The target is an antibiotic biosynthesis monooxygenase from Rhodobacterales.

Target sequence: MIYLVAMHRAHPGCEGVLKQSLVALIAPTRAEAGCIRYELHEARGHPGRFLFYEVWETQAHLDAHAASAHLAAYNETSRDWIAATELLPLDFVA

Starting nanobody, numbered sequentially along the chain: QVQLVETGGGLVQAGGSLRLSCAASGRTSSIYIYAWFRQAPGTEREFVALINRDGDTDYADSVKGRFVISRDNDKNMAYLQMNSLKSEDTAIYYCGAVEYTPSPRPGFLIYNQYWGQGTQVTVSS

A model of the two together, with the target as the first chain:
């Protein structure tokens, strides 16, 4: 099991369009092999600060996601709207 | 920054072979994944193959057994050997790269994705 959070922060004024683009990733990503969990949150009181909580069966499945066509299309479309994307790999504790 | 340049495309007869090359330049030591995608007219980009730094590979079902991805980290190159080509393999082939670099915040990573300009592969019957 591979656990991570992916955080995306919109440039000022791009919060709504980035949100729509991130929501559009959910269905195709959940259809990928090995996608156990893929959940989008927005930080309370901080519009445009988004977090995906992700669980993947194996590293190979996460690698395929990282190189997927829908993620590539999202990155191309949203490049100018994103101020930062950061990942935090996680260990399961309880 | 990473730049990717594809070469090796061209016209080939069905049943033939081509080898595509992807030359990476810039900050290449942090490239974790090389990938190949393709796009035929009127379609979305389609995943073809990937290889990670450990040499693990994955392929689209449509190319399994016919295509082989490889990389040479000393030369900052990725390759796609395409055998038993079919007319449905006709497309622009794009090289992609994924890197993970340390964020200033300890424990966090920065994800970056890069794409080349593409090289045309045309398979004639």

All structures and binding changes come from a model's assessment of each variant's interface, and none is measured.

## Step 1: S103D

In the nanobody's CDR3, S103 hydrogen-bonds to the target's E86. Substituting aspartate is predicted to be harmful. D103 puts a negative charge beside that glutamate, so repulsion probably replaces a useful bond. The starting design remains the running best.

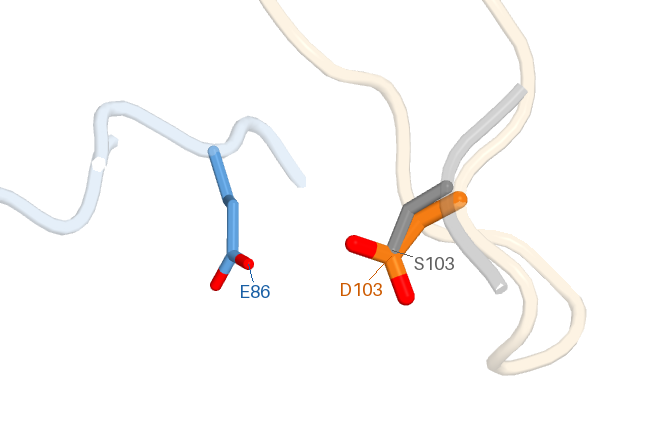
S103D beside target E86, with the old side chain in gray, the new one in orange and target residues in blue. Here and below, any dashes link polar atoms that lie close in one sampled model; the text goes by what most predictions agree on, which may be fewer bonds.

## Step 2: S30G, D54Y, Y111F

S30 in CDR1 and D54 in CDR2 make no lasting contact with the target. Y111 in CDR3 lies against target A66, L71 and L87 and hydrogen-bonds to the A66 backbone. The modelled interaction gets stronger, and all three substitutions are carried forward. F111 keeps the nonpolar contacts without the hydrogen bond, while G30 and Y54 remain uninvolved. The contacts do not explain the gain.

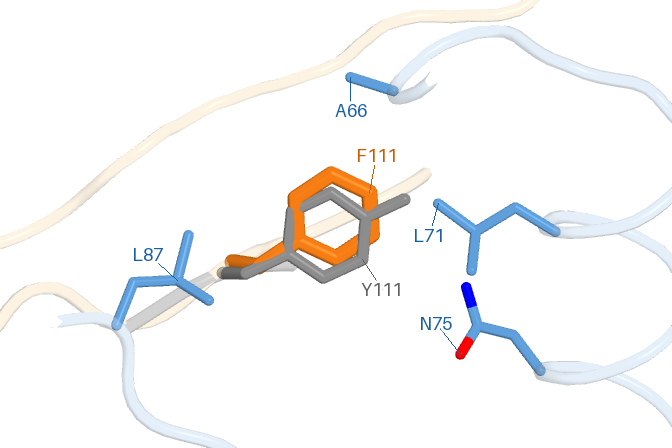
Y111F with target A66, L71, N75 and L87.

## Step 3: V98T

V98 in CDR3 rests against A66, on a target helix. With threonine here, the design ranks far worse, so valine stays. T98 only grazes A66. The two side chains are similar in shape, which suggests that a polar hydroxyl suits this nonpolar spot poorly.

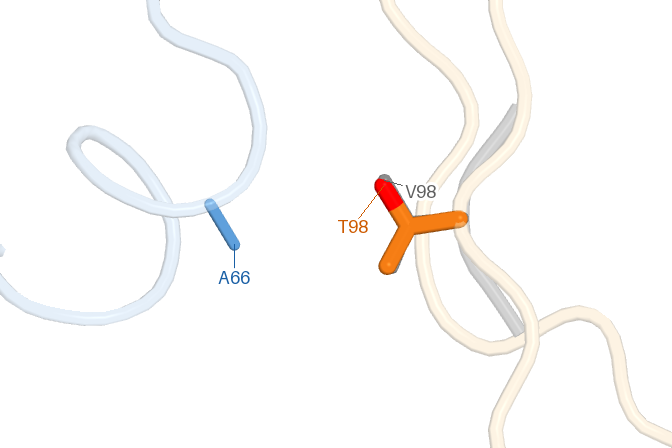
V98T beside target A66.

## Step 4: V98I

The same valine, touching target A66, becomes isoleucine. The change is computed to be favorable and joins the running best. I98 reaches both A66 and A67 of the target. Its extra carbon probably covers more of this small hydrophobic patch.

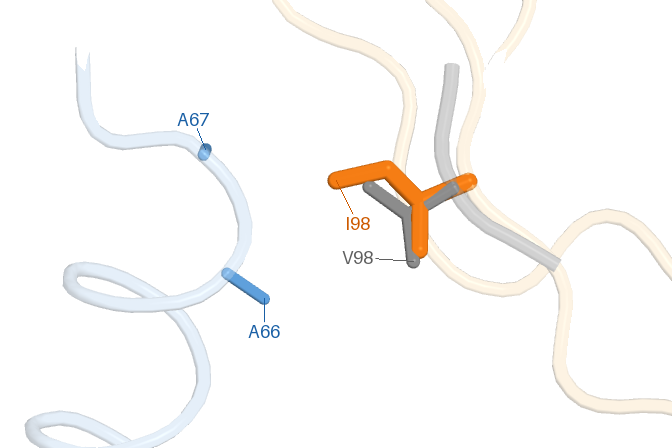
V98I with target A66 and A67.

## Step 5: Y32R, L50D, G107L

Y32 in CDR1 touches and hydrogen-bonds to target D63, and L50 in CDR2 contacts target A64 and A67. G107 in CDR3 brushes the target strand at L87 to P89. The combination is predicted to be very harmful and is dropped. The model cannot place this variant reliably, so its contacts are unknown. A carboxylate facing alanines near D63 is one plausible problem.

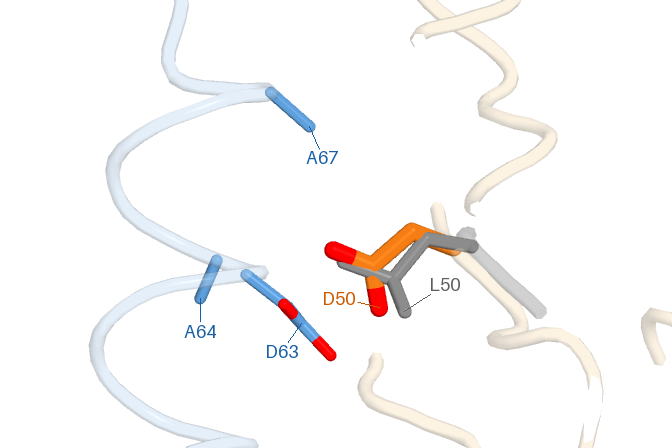
L50D with target D63, A64 and A67.

## Step 6: S103R, R105M, F111H

In CDR3, S103 hydrogen-bonds to target E86, R105 forms a salt bridge with it, and F111 contacts target A66 and L71. The modelled interaction gets much weaker, and the running best stands. R103 takes over the salt bridge, while M105 disengages. H111 lies against target T85 and L87, with a backbone hydrogen bond to T85. Binder L50, I98 and F108 each lose a contact, which may outweigh new ones from framework F37 and F47.

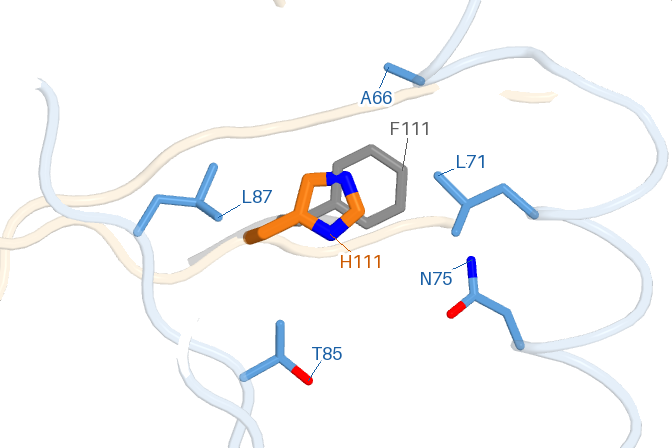
F111H with target A66, L71, N75, T85 and L87.

## Step 7: Y32N, I33N, I110T

Y32 and I33 in CDR1 both lie against target D63, with Y32 also hydrogen-bonding to it. I110 in CDR3 only skims target T85. This variant ranks far worse and is set aside. No dependable binding arrangement emerges. Replacing three largely hydrophobic side chains with polar ones may remove needed packing, though their effects cannot be separated.

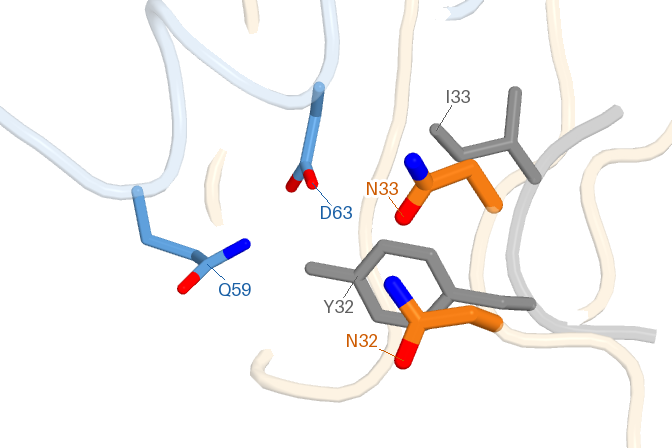
I33N and Y32N with target Q59 and D63.

## Step 8: Y32F, A35V, F111Y

Y32 supplies its hydrogen bond to target D63, A35 in CDR1 lightly touches target A67, and F111 contacts target A66 and L71. Together the substitutions are computed to be unfavorable, and none is kept. V35 meets A67 more fully, and Y111 regains its bond to the A66 backbone. F32, lacking a hydroxyl, only grazes target Q59 and D63. Losing that hydrogen bond may contribute to the decline.

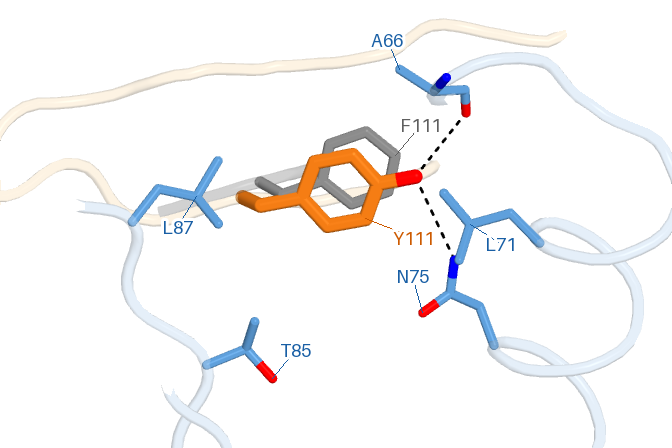
F111Y with target A66, L71, N75, T85 and L87.

## Step 9: G107I, F108I, L109Q

These CDR3 residues run along a target strand. G107 brushes L87 to P89, F108 contacts M7, E86 and L88, and L109 covers P89 while pairing its backbone with L87. The set is predicted to be strongly harmful and is discarded. I107 gains contact with L88 and the backbone pairing survives, but I108 misses M7 and Q109 leaves P89. Binder S103 also loses E86. Poorer coverage of the strand's hydrophobic residues is a likely cause.

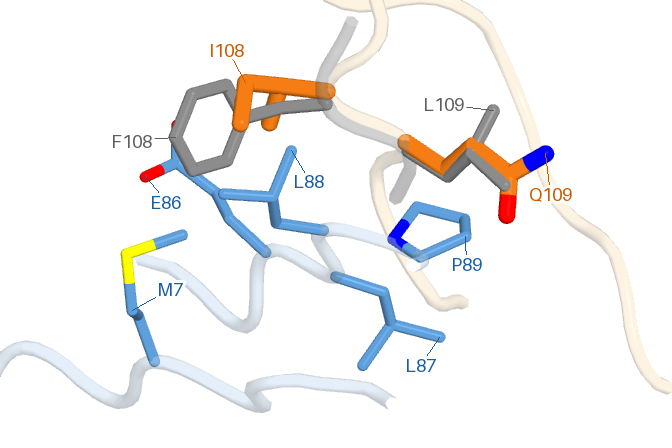
F108I and L109Q with target M7, E86, L87, L88 and P89.

## Step 10: L50S, N52S, L109W

In CDR2, L50 contacts target A64 and A67, and N52 hydrogen-bonds to target D63. L109 in CDR3 engages target L87 and P89. The variant ranks better and becomes the running best. The pose shifts: S50 hydrogen-bonds to the A67 backbone, S52 only grazes D63 and A67, and W109 keeps both of leucine's interactions. Binder I33 moves from D63 to A66 and A67, and Y32 also reaches A66. Smaller CDR2 side chains may let the helix settle differently, but no single substitution can be credited.

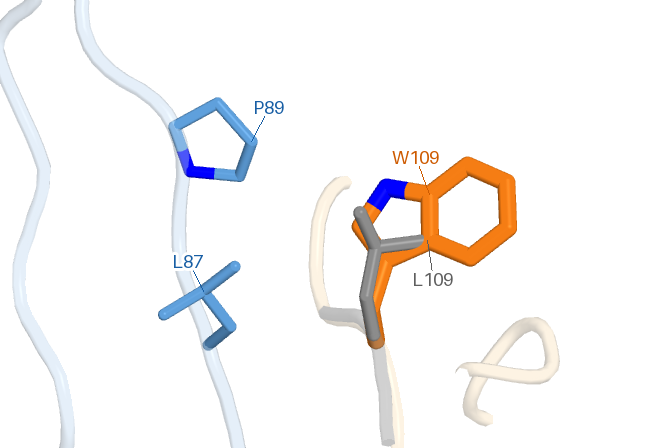
L109W with target L87 and P89.

## Step 11: D56F, D58V, W109R

D56 in CDR2 touches target D63 and A64, despite sharing D63's charge. D58 contacts target S68 and A69 and hydrogen-bonds to the A69 backbone, while W109 covers target P89. The modelled interaction becomes far weaker, so the running best is unchanged. F56 touches only A64, V58 only A67, and R109 keeps the backbone bond to target L87 but loses P89. These losses probably outweigh both the relief of repulsion and a new salt bridge from binder R45 to target E76.

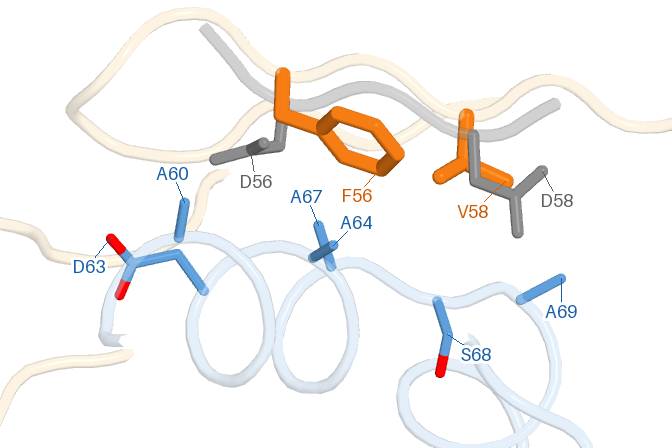
D56F and D58V with target A60, D63, A64, A67, S68 and A69.

## Step 12: S50L, Y54D, F111M

S50 bonds to the target's A67 backbone, and Y54 now lies against target D63. F111 contacts target N75 and T85 and pairs its backbone with T85. The combination is computed to be highly unfavorable and is not retained. L50 touches target A64, D54 disengages, and M111 makes only glancing contacts. The pose shifts, taking CDR1 off target A66 and A67. All three positions lose their previous interactions, so any could contribute.

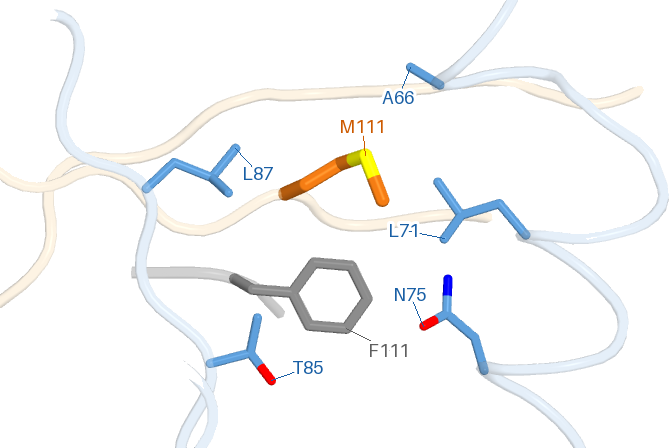
F111M with target A66, L71, N75, T85 and L87.

## Step 13: D58S

D58 sits against target S68 and A69, hydrogen-bonded to the A69 backbone. Serine at this position ranks far worse, and aspartate stays. S58 only skims target A64, and the pose shifts so that CDR1 loses target A66 and A67. The aspartate's bond probably helps hold the nanobody in register along the helix.

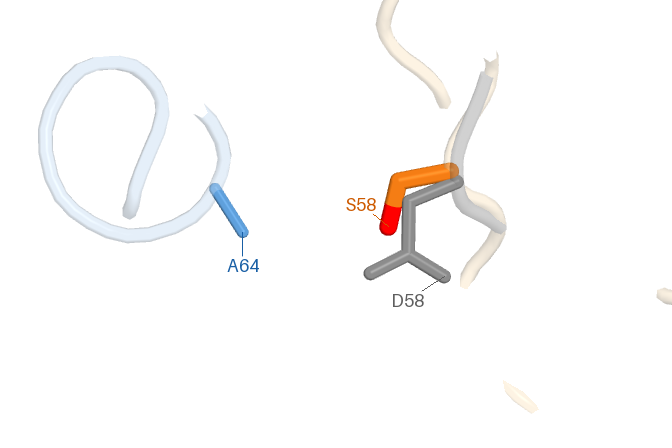
D58S near target A64, with the old binder laid onto the new pose.

## Step 14: Y54D

Y54, which rests on target D63, returns to its original aspartate. The reversion is predicted to be very harmful, so tyrosine is kept. D54 makes no persistent contact, and CDR1 again leaves target A66 and A67. The ring appears to support the current pose, whereas a carboxylate offers less surface and may be repelled by D63.

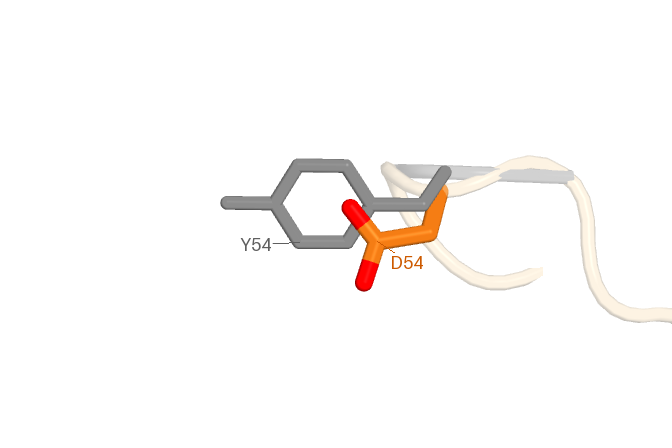
Y54D with the old binder laid onto the new pose and no target residue close enough to be drawn.

## Step 15: I51K, W109Y, F111H

I51 in CDR2 has no regular target partner. W109 and F111 pair their backbones with target L87 and T85, with W109 covering P89 and F111 touching N75 and T85. The substitutions are predicted to be harmless, with no clear gain, and are not adopted. K51 stays out of the interface, Y109 preserves both interactions, and H111 keeps those with T85. Binder R45 gains a salt bridge to target E76. Other rings seem acceptable here, so histidine alone may not explain step 6, although that step started from a different pose.

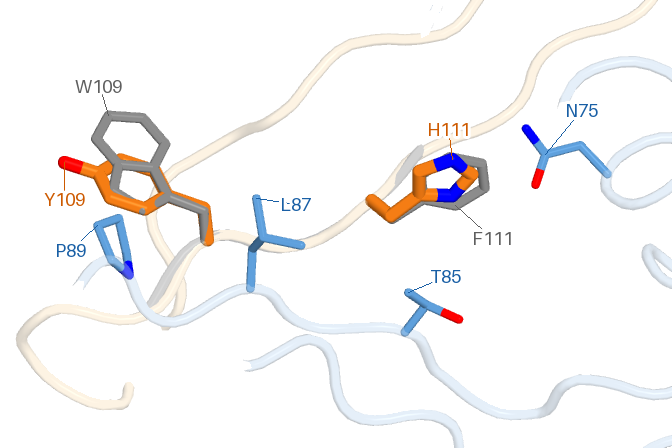
W109Y and F111H with target N75, T85, L87 and P89.

## Step 16: D58F

Phenylalanine replaces the aspartate that contacts target S68 and bonds to the A69 backbone. The modelled interaction gets much weaker, and D58 is retained. F58 lies against target A60 and A64 instead, and the pose shifts, with CDR1 losing target A66 and A67. As with serine and valine, the A69 bond is absent, and hydrophobic bulk apparently cannot replace it.

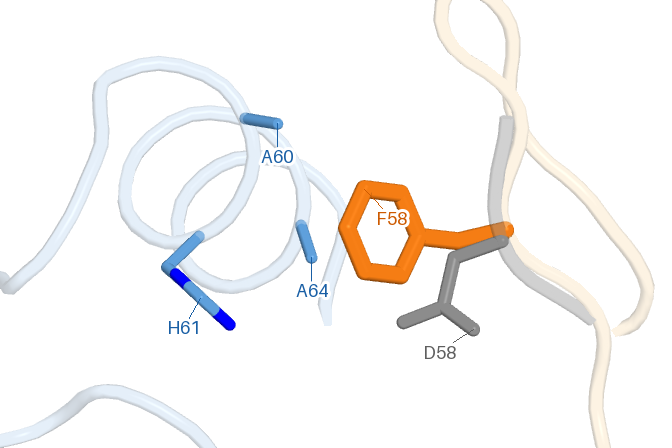
D58F with target A60, H61 and A64, with the old binder laid onto the new pose.

## Step 17: I33M, S103R, F111T

I33 contacts target A66 and A67, S103 hydrogen-bonds to target E86, and F111 engages target N75 and T85. The variant ranks far worse, leaving the running best in place. M33 only grazes the helix, and T111 keeps the T85 backbone bond but trades N75 for target L87. R103 forms a salt bridge with E86 while binder R105 loses its own. Looser helix packing, with no net gain in charge pairing, may account for the drop.

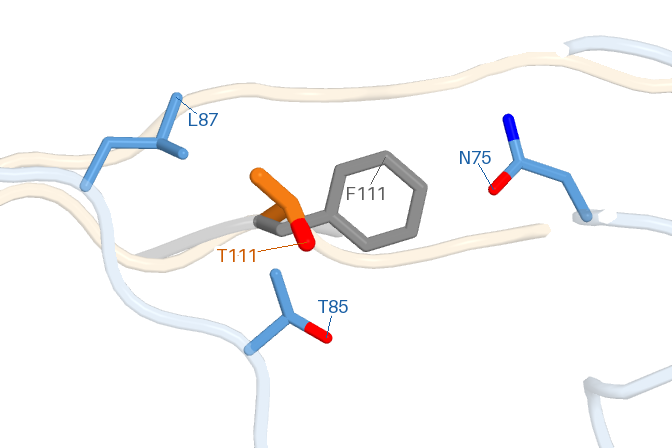
F111T with target N75, T85 and L87.

## Step 18: I110V

I110 in CDR3 lies against target E86. Shortening it to valine is computed to be about neutral, and isoleucine remains. V110 only brushes target T85 and E86, suggesting that this side-chain contact contributes little.

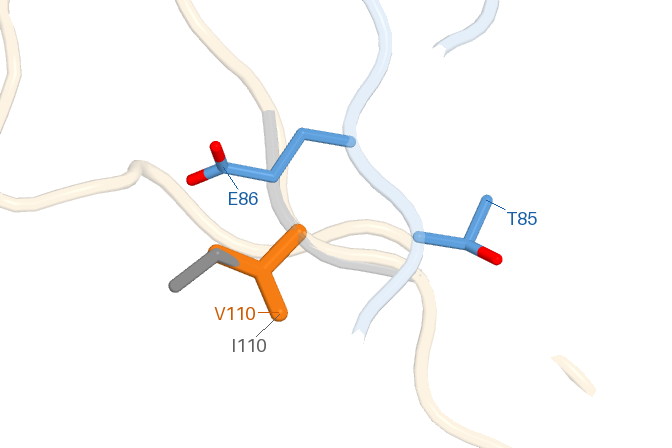
I110V with target T85 and E86.

## Overall best design

The best design comes from step 10 and carries S30G, L50S, N52S, D54Y, V98I, L109W and Y111F. It ranks far better than the start, and its predicted interface is confident.

Final sequence: QVQLVETGGGLVQAGGSLRLSCAASGRTSGIYIYAWFRQAPGTEREFVASISRYGDTDYADSVKGRFVISRDNDKNMAYLQMNSLKSEDTAIYYCGAIEYTPSPRPGFWIFNQYWGQGTQVTVSS

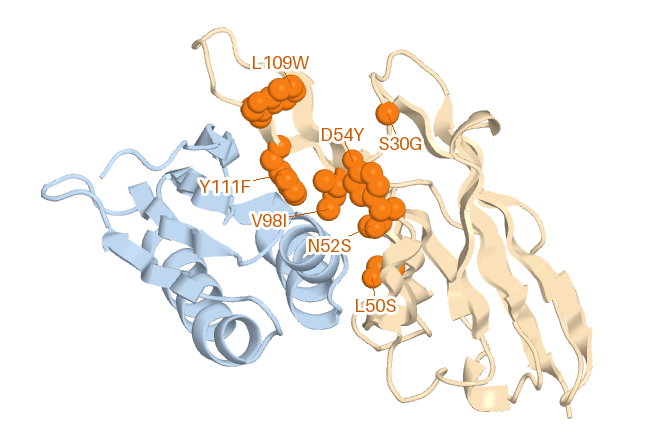
The final complex, with the target in pale blue, the binder in pale orange and side chains that differ from the start as orange spheres.

## What the predictions favor

Along the target's helical surface from D63 to A69, the predictions favor aspartate at binder position 58, bonded to the A69 backbone, and tyrosine at 54, against D63. Single substitutions support both, as they do isoleucine over valine or threonine at 98, tested beside A66 and A67 before the pose shift. Combined changes suggest keeping Y32 for its bond to D63, I33 for nonpolar contact, and a small polar residue at 50.

Along the target strand from T85 to P89, the favored CDR3 pairs its backbone through positions 109 and 111. It covers M7 and L88 with F108, covers P89 with a large hydrophobic or aromatic residue at 109, and keeps a ring at 111. S103 and R105 complement the target's E86, while position 110 tolerates valine.

The predictions argue against acidic residues at binder positions 54 and 103, a polar side chain at 98, and replacing D58. Less certainly, they also disfavor arginine at 103 and long polar side chains at 109.